# Nanobody recognition of a cystatin domain from antihemorrhagic factor HSF

Target sequence: RNCSKCPILLPPNNPHVVDSVEYVLNKHNEKLSGHIYEVLEISRGQHKYEPEAYYLEFVIVEINCTAQEAHDDHHQCHPYTAGEDHIAFCRSTVFRSHASLEKPKDEKFESNCV

Starting nanobody sequence: EVQLVESGGGLVQAGGSLRLFCAASGFTVSEEMSAWLRQAPGKRREWVAMILSRGLTLYADSVKDRFTISRDNAKNTVSLQMNSLKPEDTAIYFCAAAVLDPDDPLGQSLHWGQGTQVTVSS

The predicted pose of the binder on its target:
């Protein structure tokens, strides 16, 4: 029996977990004028049916590219491996206004990366 | 109040081993993301190892296979076992944790210890 009010744990590689993390990361990167971040590791993903939401824990790392450079298919981007300010721990929630079959677009979310 | 206190640093010969400890109070280490970082003289502070909320461990390439991060839930500590130490490992080592804010279900803040010195002689 599914508990529509109970979050359930999903594998970190679940497509909806991955898509939700990528959505939050893209929103994080849109605010940046310098180098952007990529997902280093997804630690936890949970799903709740009502109200539909994904609860996410993940780690991001700064790469040596701006958003524009990362869009360039011929530009290679590499993560930084030094410096404390290149890594952040993120906890986020993505609320779904439509069926979870589609990738998130314009969804309400909350995020805190430290 | 959240506090992190590092210990276990000291002088060790190259090739030797040392174990660092981080005593945590004000939160439970088994439920939070924690890290060890280091700062060598004249260099930027860099991350070394981290342990995530589900226990997954990650390491910087420079220490992979030599260092092991772990936690002891009974003692509420995070530790860093350092083997095959090199002179370039000489640094002040800091414990850090991303700790949940009890007043905000998505809130978290990064907390730091004061550091412990590790010196590796040739």
């Amino acid at each position: 029996r599914n508990c529509s009010k109970c979050p359930i744990l999903l594998p970190p590689n679940n497509p909806h977990v991955v898509d939700s993390v990528e959505y939050v990361l893209n929103k994080h990167n849109e605010k940046l004028s310098g180098h952007i971040y990529e997902v280093l590791e997804i630690s936890r993903g949970q799903h709740k049916y009502e109200p539909e939401a994904y609860y996410l824990e993940f780690v991001i790392v700064e790469i040596n590219c701006t958003a524009q450079e990362a869009h360039d298919d011929h530009h290679q981007c590499h993560p930084y491996t030094a410096g404390e300010d290149h890594i952040a721990f993120c906890r986020s929630t993505v609320f779904r206004s439509h069926a979870s079959l589609e990738k998130p677009k314009d969804e309400k979310f909350e995020s805190n990366c430290v | 109040e959240v506090q992190l206190v590092e210990s276990g640093g000291g002088l060790v010969q190259a090739g030797g081993s040392l174990r660092l400890f981080c005593a945590a109070s004000g939160f439970t280490v088994s439920e939070e993301m924690s890290a060890w970082l280091r700062q060598a003289p004249g260099k930027r502070r860099e991350w070394v190892a981290m342990i995530l909320s589900r226990g997954l461990t990650l390491y910087a390439d420079s220490v992979k296979d030599r260092f092991t991060i772990s936690r002891d839930n009974a003692k509420n500590t995070v530790s860093l076992q350092m083997n095959s130490l090199k002179p370039e490992d000489t640094a002040i080592y800091f414990c850090a944790a991303a700790v949940l804010d009890p007043d905000d279900p998505l809130g978290q803040s990064l907390h730091w210890g004061q550091g412990t010195q590790v010196t590796v002689s040739s």

The target was a fetuin-A-type cystatin domain of antihemorrhagic factor HSF from *Protobothrops flavoviridis*. The site lay mostly on its β-strands, where nonpolar Leu40, Val59, Ile87, Phe89 and Val114 mingled with charged Glu41, Arg44, Glu57, Arg91 and Glu110.

All structures and binding effects described here were inferred by computation, and none was measured. Residues are numbered sequentially along each chain, not by an antibody scheme. Each design was compared with its parent sequence, the best one up to that point.

## CDR2 and CDR3 on the target's strands

The first design combined S53K in CDR2 with L100E in CDR3. Ser53 had hydrogen-bonded to target Ser43 and Glu57, while Leu100 had rested on target Arg91. The pair was predicted to impair binding severely. No reliable complex emerged, so neither new charge could be singled out.

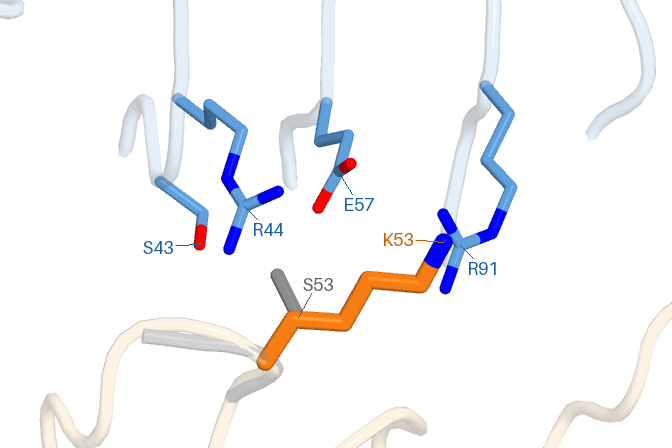
S53K laid onto the parent's pose near target Ser43, Arg44 and Glu57, with the old side chain gray, the new one orange and target residues blue. Here and below, any dashes link polar atoms that lie close in one sampled model; some don't hold up in repeat predictions, and the text doesn't count them.

Q108V replaced a CDR3 glutamine that had hydrogen-bonded to target Arg91 and the backbone of target Phe89 and Asn112. The calculation favored this design, which became the parent sequence. Valine lay against target Phe89, Arg91 and Val114, suggesting that a compact nonpolar group suited this patch. The pose also shifted: binder Asp101 gained a backbone hydrogen bond to target Arg91, while the framework gave up some contact with target Ala82 and Glu84.

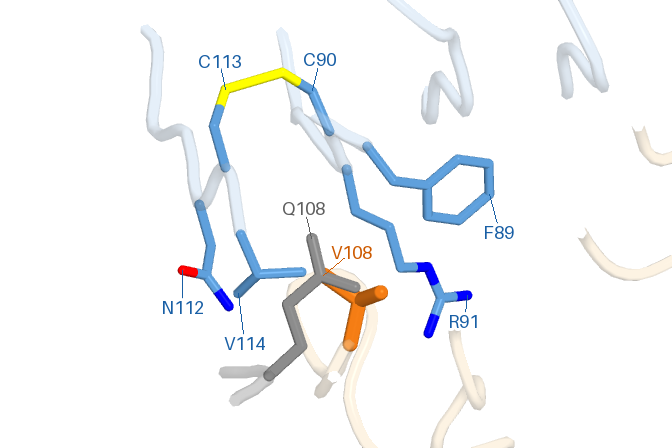
Q108V among target Phe89, Arg91, Asn112 and Val114.

Binder Leu106, changed next by L106D, had covered target Ser92, Glu110 and Ser111. The design was predicted to bind far worse. Aspartate formed hydrogen bonds with target Thr93, but these probably could not repay the lost packing and the repulsion from target Glu110.

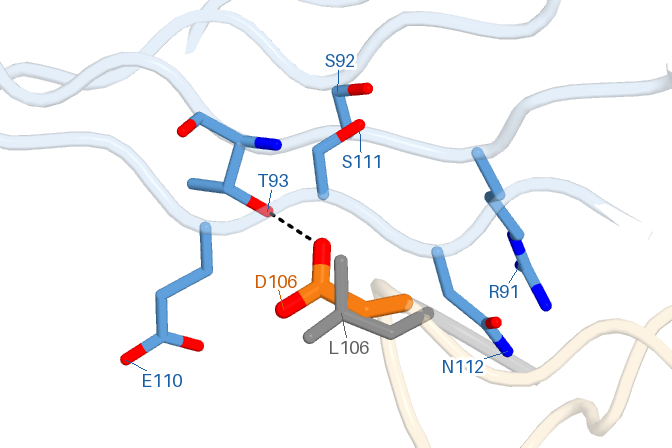
L106D beside target Ser92, Thr93 and Glu110.

P105A and G107I altered two CDR3 residues whose backbones had hydrogen-bonded to target Arg91; the proline had also leaned on target Tyr55. Together they were strongly disfavored by the calculation. Ala105 made no lasting contact, Ile107 only grazed target Asn112, and binder Asp101 and Asp104 lost their backbone bonds to Arg91 as well. The loop's shape had probably been disturbed.

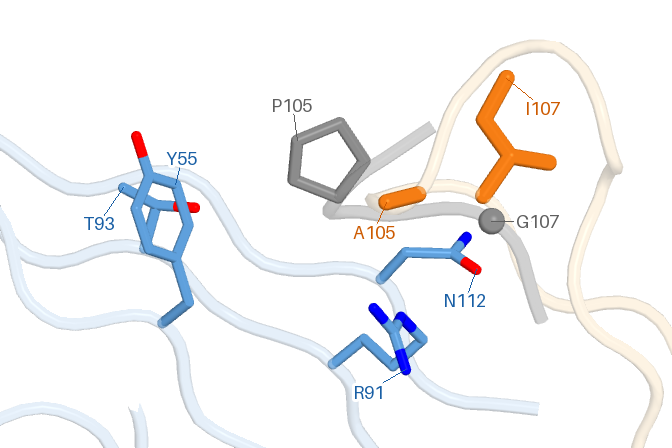
P105A and G107I near target Tyr55, Arg91 and Asn112.

Another design paired P105D with L106D, replacing the proline on target Tyr55 and the leucine on target Glu110. It was predicted to bind much worse. Asp105 kept the backbone bond to target Arg91 but left Tyr55, and Asp106 again faced a like charge. Since L106D alone had been heavily disfavored, the share due to P105D was unclear.

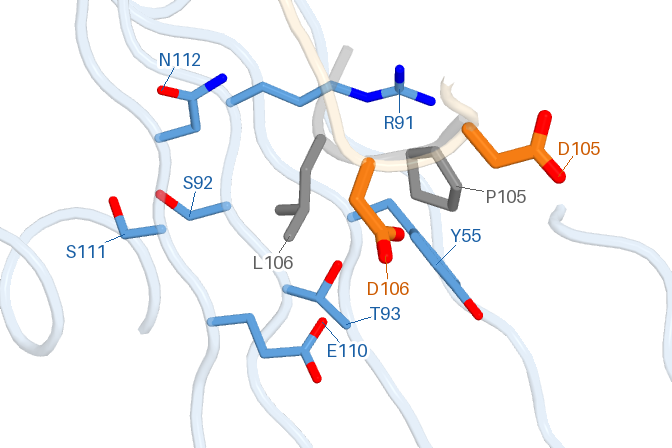
P105D and L106D with target Tyr55, Arg91 and Glu110.

V108P put proline where valine had touched target Phe89, Arg91 and Val114. This mutation was predicted to impair binding greatly, leaving no dependable pose. Proline is also small and nonpolar, so its constrained backbone and missing amide hydrogen were the likelier causes.

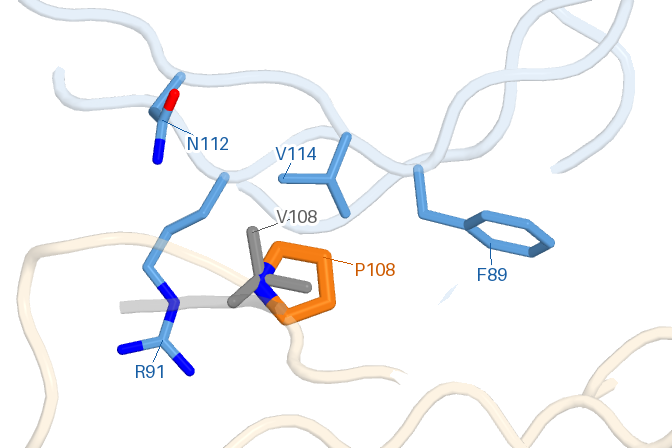
V108P near target Phe89, Arg91 and Val114.

G107W added an indole ring at a position that had met target Arg91 through its backbone alone. The calculation strongly disfavored it and could not place the nanobody with confidence. The loop may have lacked room for the ring, or needed the backbone angles that glycine allows.

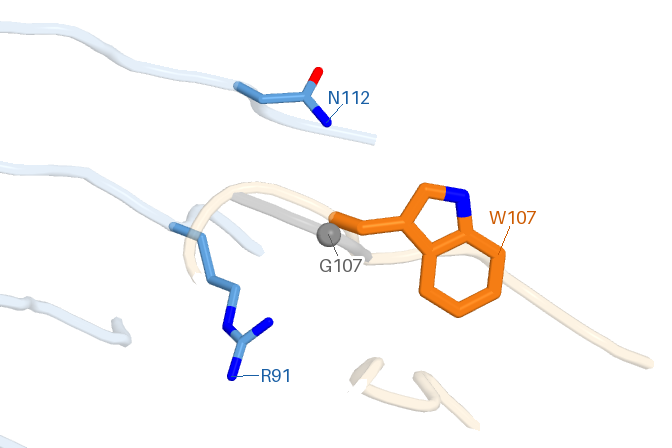
G107W beside target Arg91 and Asn112.

L52H and P105E changed a CDR2 leucine lying on target Leu40 and Glu41 and the CDR3 proline next to target Tyr55. The resulting design was predicted to bind far worse, and its pose was uncertain. Both mutations made nonpolar contacts more polar, and either could have been responsible.

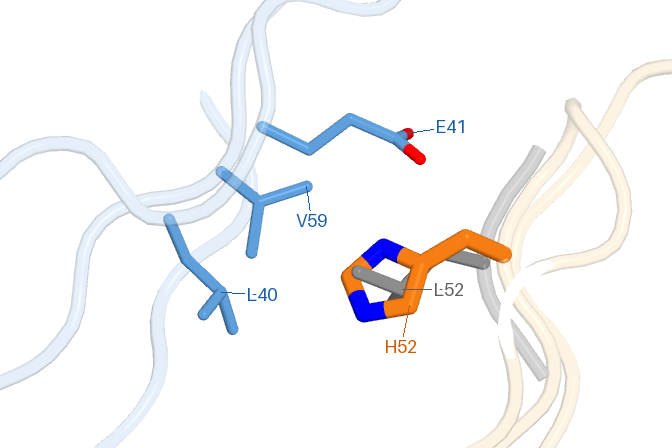
L52H laid onto the parent's pose near target Leu40, Glu41 and Val59.

## Around target Phe89 and Arg91

R54G removed a CDR2 side chain that had stretched along target Pro12, Glu41 and Ser43, while L100Y replaced the leucine on target Phe89 and Arg91. This combination was heavily disfavored by the calculation. Without a trustworthy pose, the loss of arginine could not be separated from the arrival of tyrosine.

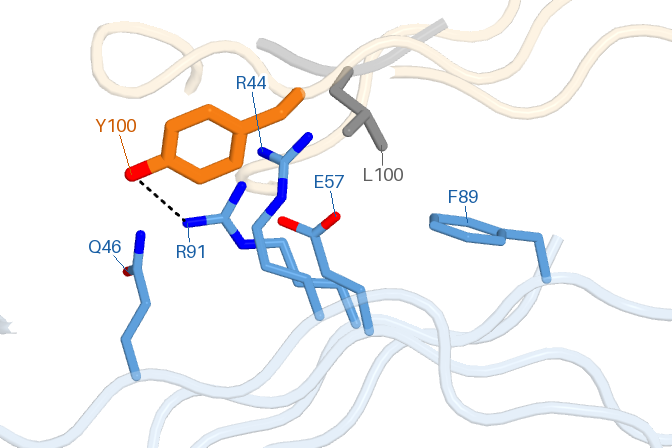
L100Y near target Glu57, Phe89 and Arg91.

A98V and L100F enlarged two CDR3 residues: both had touched target Phe89, and Leu100 had also touched target Arg91. The pair was predicted to improve binding and was carried forward. Val98 stayed on Phe89, Phe100 lay against target Glu57 and Arg91, and framework Trp47 gained a hydrogen bond to the backbone of target Glu84. Fuller packing by valine or an aromatic ring beside arginine could each have helped.

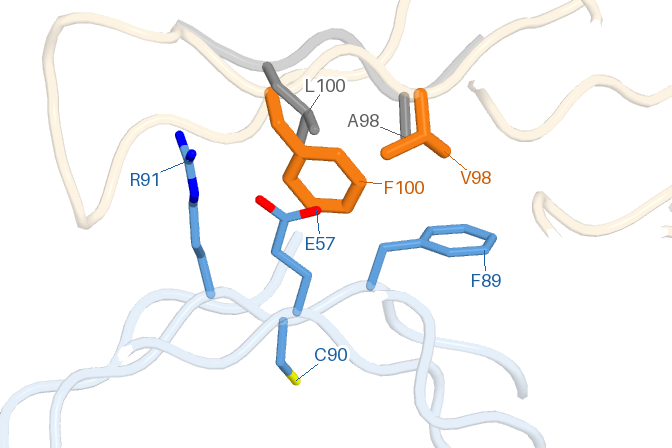
A98V and L100F with target Glu57, Phe89 and Arg91.

G107I was then combined with S109T. Gly107 had bonded through its backbone to target Arg91, and Ser109 had only brushed target Val114. The design was predicted to bind worse. Ile107 kept the bond and Thr109 had no stable partner, but distant contacts with target Glu84 and Leu40 were lost. The branched side chains may have changed how the nanobody sat.

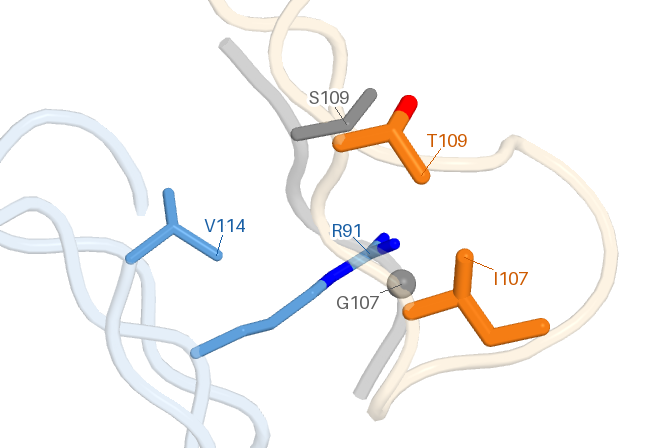
G107I and S109T near target Arg91 and Val114.

## The polar surface from target Ser43 to Arg91

M33H and S53M replaced a CDR1 methionine on target Phe89 and a CDR2 serine now hydrogen-bonded to target Glu41 and Ser43. The design was favored by the calculation and became the parent sequence. His33 retained the Phe89 contact and hydrogen-bonded to Ser43, while Met53 lay along target Ser43 and Arg44. Histidine may have taken over part of the serine's polar role as methionine added packing, though neither mutation was tested alone.

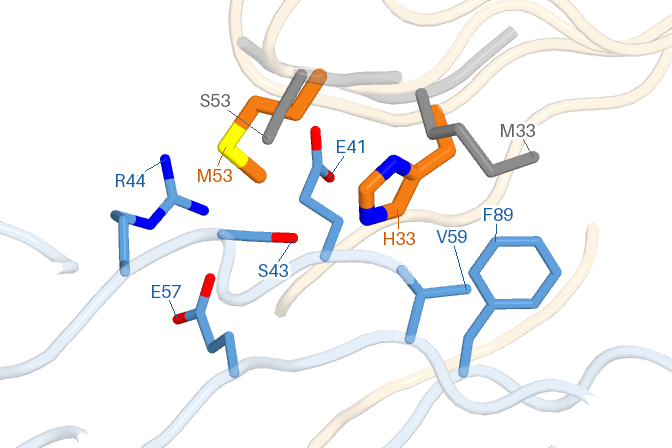
M33H and S53M among target Ser43, Arg44 and Phe89.

D101I changed a CDR3 residue whose backbone had bonded to target Arg91. Predicted binding was essentially unchanged, and the parent sequence was retained. Isoleucine made the same bond, consistent with a contact that depended little on the side chain.

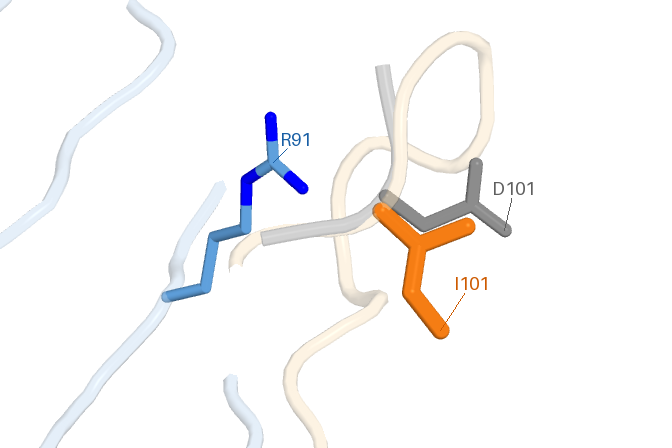
D101I beside target Arg91.

F100D exchanged the ring lying on target Glu57 and Arg91 for a carboxylate. It was predicted to impair binding sharply. Asp100 formed salt bridges with target Arg44 and Arg91, but sat close to the negative Glu57, and binder Asp101 and Asp104 lost their backbone bonds to Arg91. Ion pairs apparently could not substitute for packing on this surface of mixed charge.

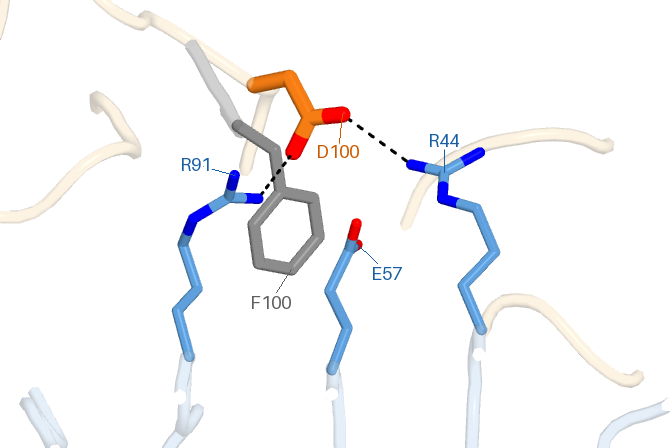
F100D among target Arg44, Glu57 and Arg91.

## CDR1 and CDR2 along target Leu40 to Arg44

In CDR2, M53Q and L56R replaced the methionine on target Ser43 and Arg44 and the leucine on target Leu40. The calculation showed no clear preference, and neither was kept. Gln53 still touched Ser43, whereas Arg56 scarcely reached Leu40. Both positions seemed tolerant, unless their effects had cancelled.

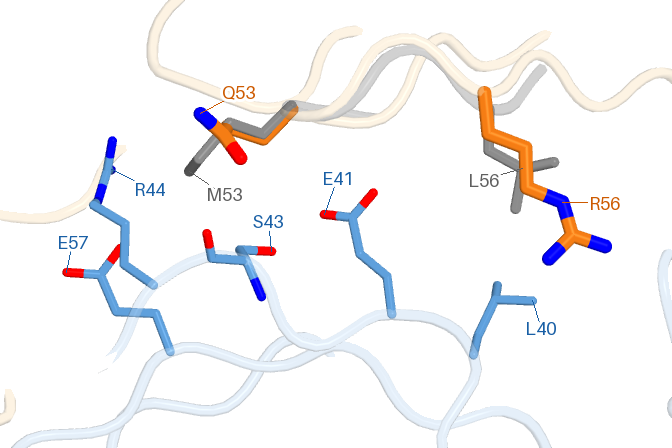
M53Q and L56R near target Leu40, Ser43 and Arg44.

E32A shortened a CDR1 glutamate that had made only glancing contact with target Arg44. This design was predicted to bind better and became the parent sequence. Ala32 had no persistent contact, and binder Glu31 lost a backbone bond to Arg44, so the contacts did not explain the gain.

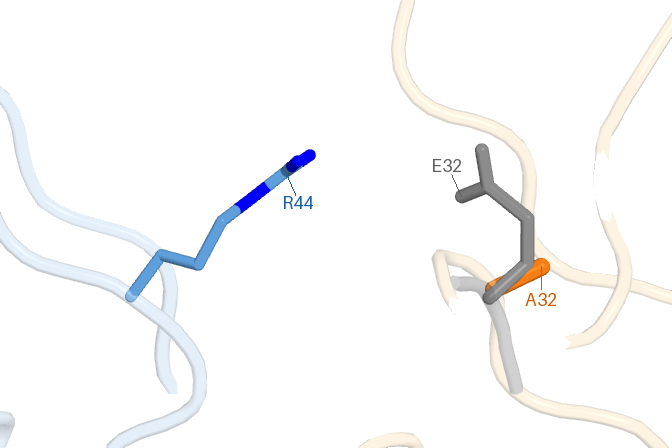
E32A near target Arg44.

L56K placed lysine where leucine had rested on target Leu40. Predicted binding stayed about level, and leucine was retained. Lysine also lay against Leu40, probably through the hydrocarbon part of its side chain.

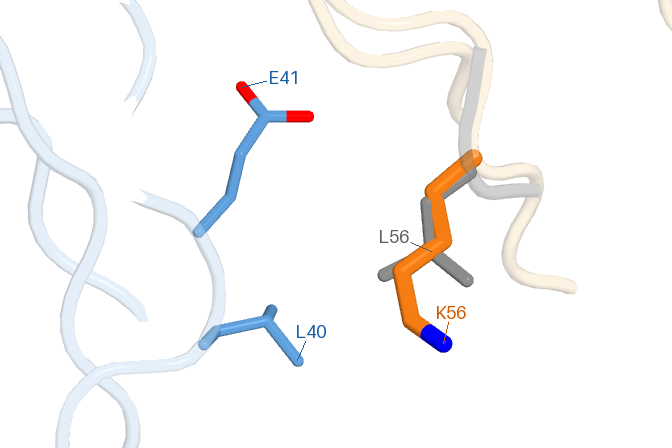
L56K beside target Leu40 and Glu41.

## The interface as a whole

The best design carried E32A, M33H, S53M, A98V, L100F and Q108V. It was predicted to bind far better than the starting nanobody, with a confidently modelled interface.

Final nanobody sequence: EVQLVESGGGLVQAGGSLRLFCAASGFTVSEAHSAWLRQAPGKRREWVAMILMRGLTLYADSVKDRFTISRDNAKNTVSLQMNSLKPEDTAIYFCAAVVFDPDDPLGVSLHWGQGTQVTVSS

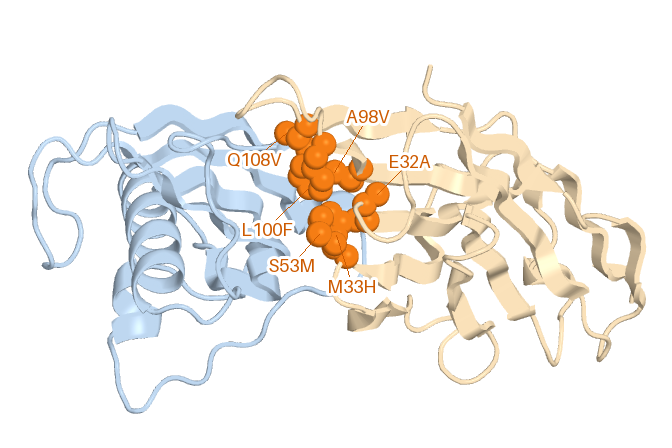
The final complex, with the target pale blue, the binder pale orange and side chains that differ from the start as orange spheres.

The predictions favored a binder that surrounded target Phe89 and Arg91 with nonpolar side chains and met the arginine's charge with backbone hydrogen bonds, supplied by binder positions 101, 104, 105 and 107. In CDR3, this meant a compact valine at 108, leucine at 106, and Val98 together with aromatic Phe100. Gly107 was best left in place, as probably was Pro105, although it was never mutated alone.

Elsewhere, the calculation favored binder His33 and Met53 as a pair, finally resting on target Val59 and Phe89 and on target Ser43, respectively. Binder Trp47, Met50, Leu52 and Arg54 extended the contact surface, though their individual contributions were untested. Alanine was preferred to glutamate at binder position 32, while positions 56 and 101 tolerated different side chains.

The predictions argued against aspartate at binder positions 100 and 106, close to target Glu57 and Glu110, even where it gained salt bridges or hydrogen bonds. They also disfavored bulk at binder position 107 and proline at 108.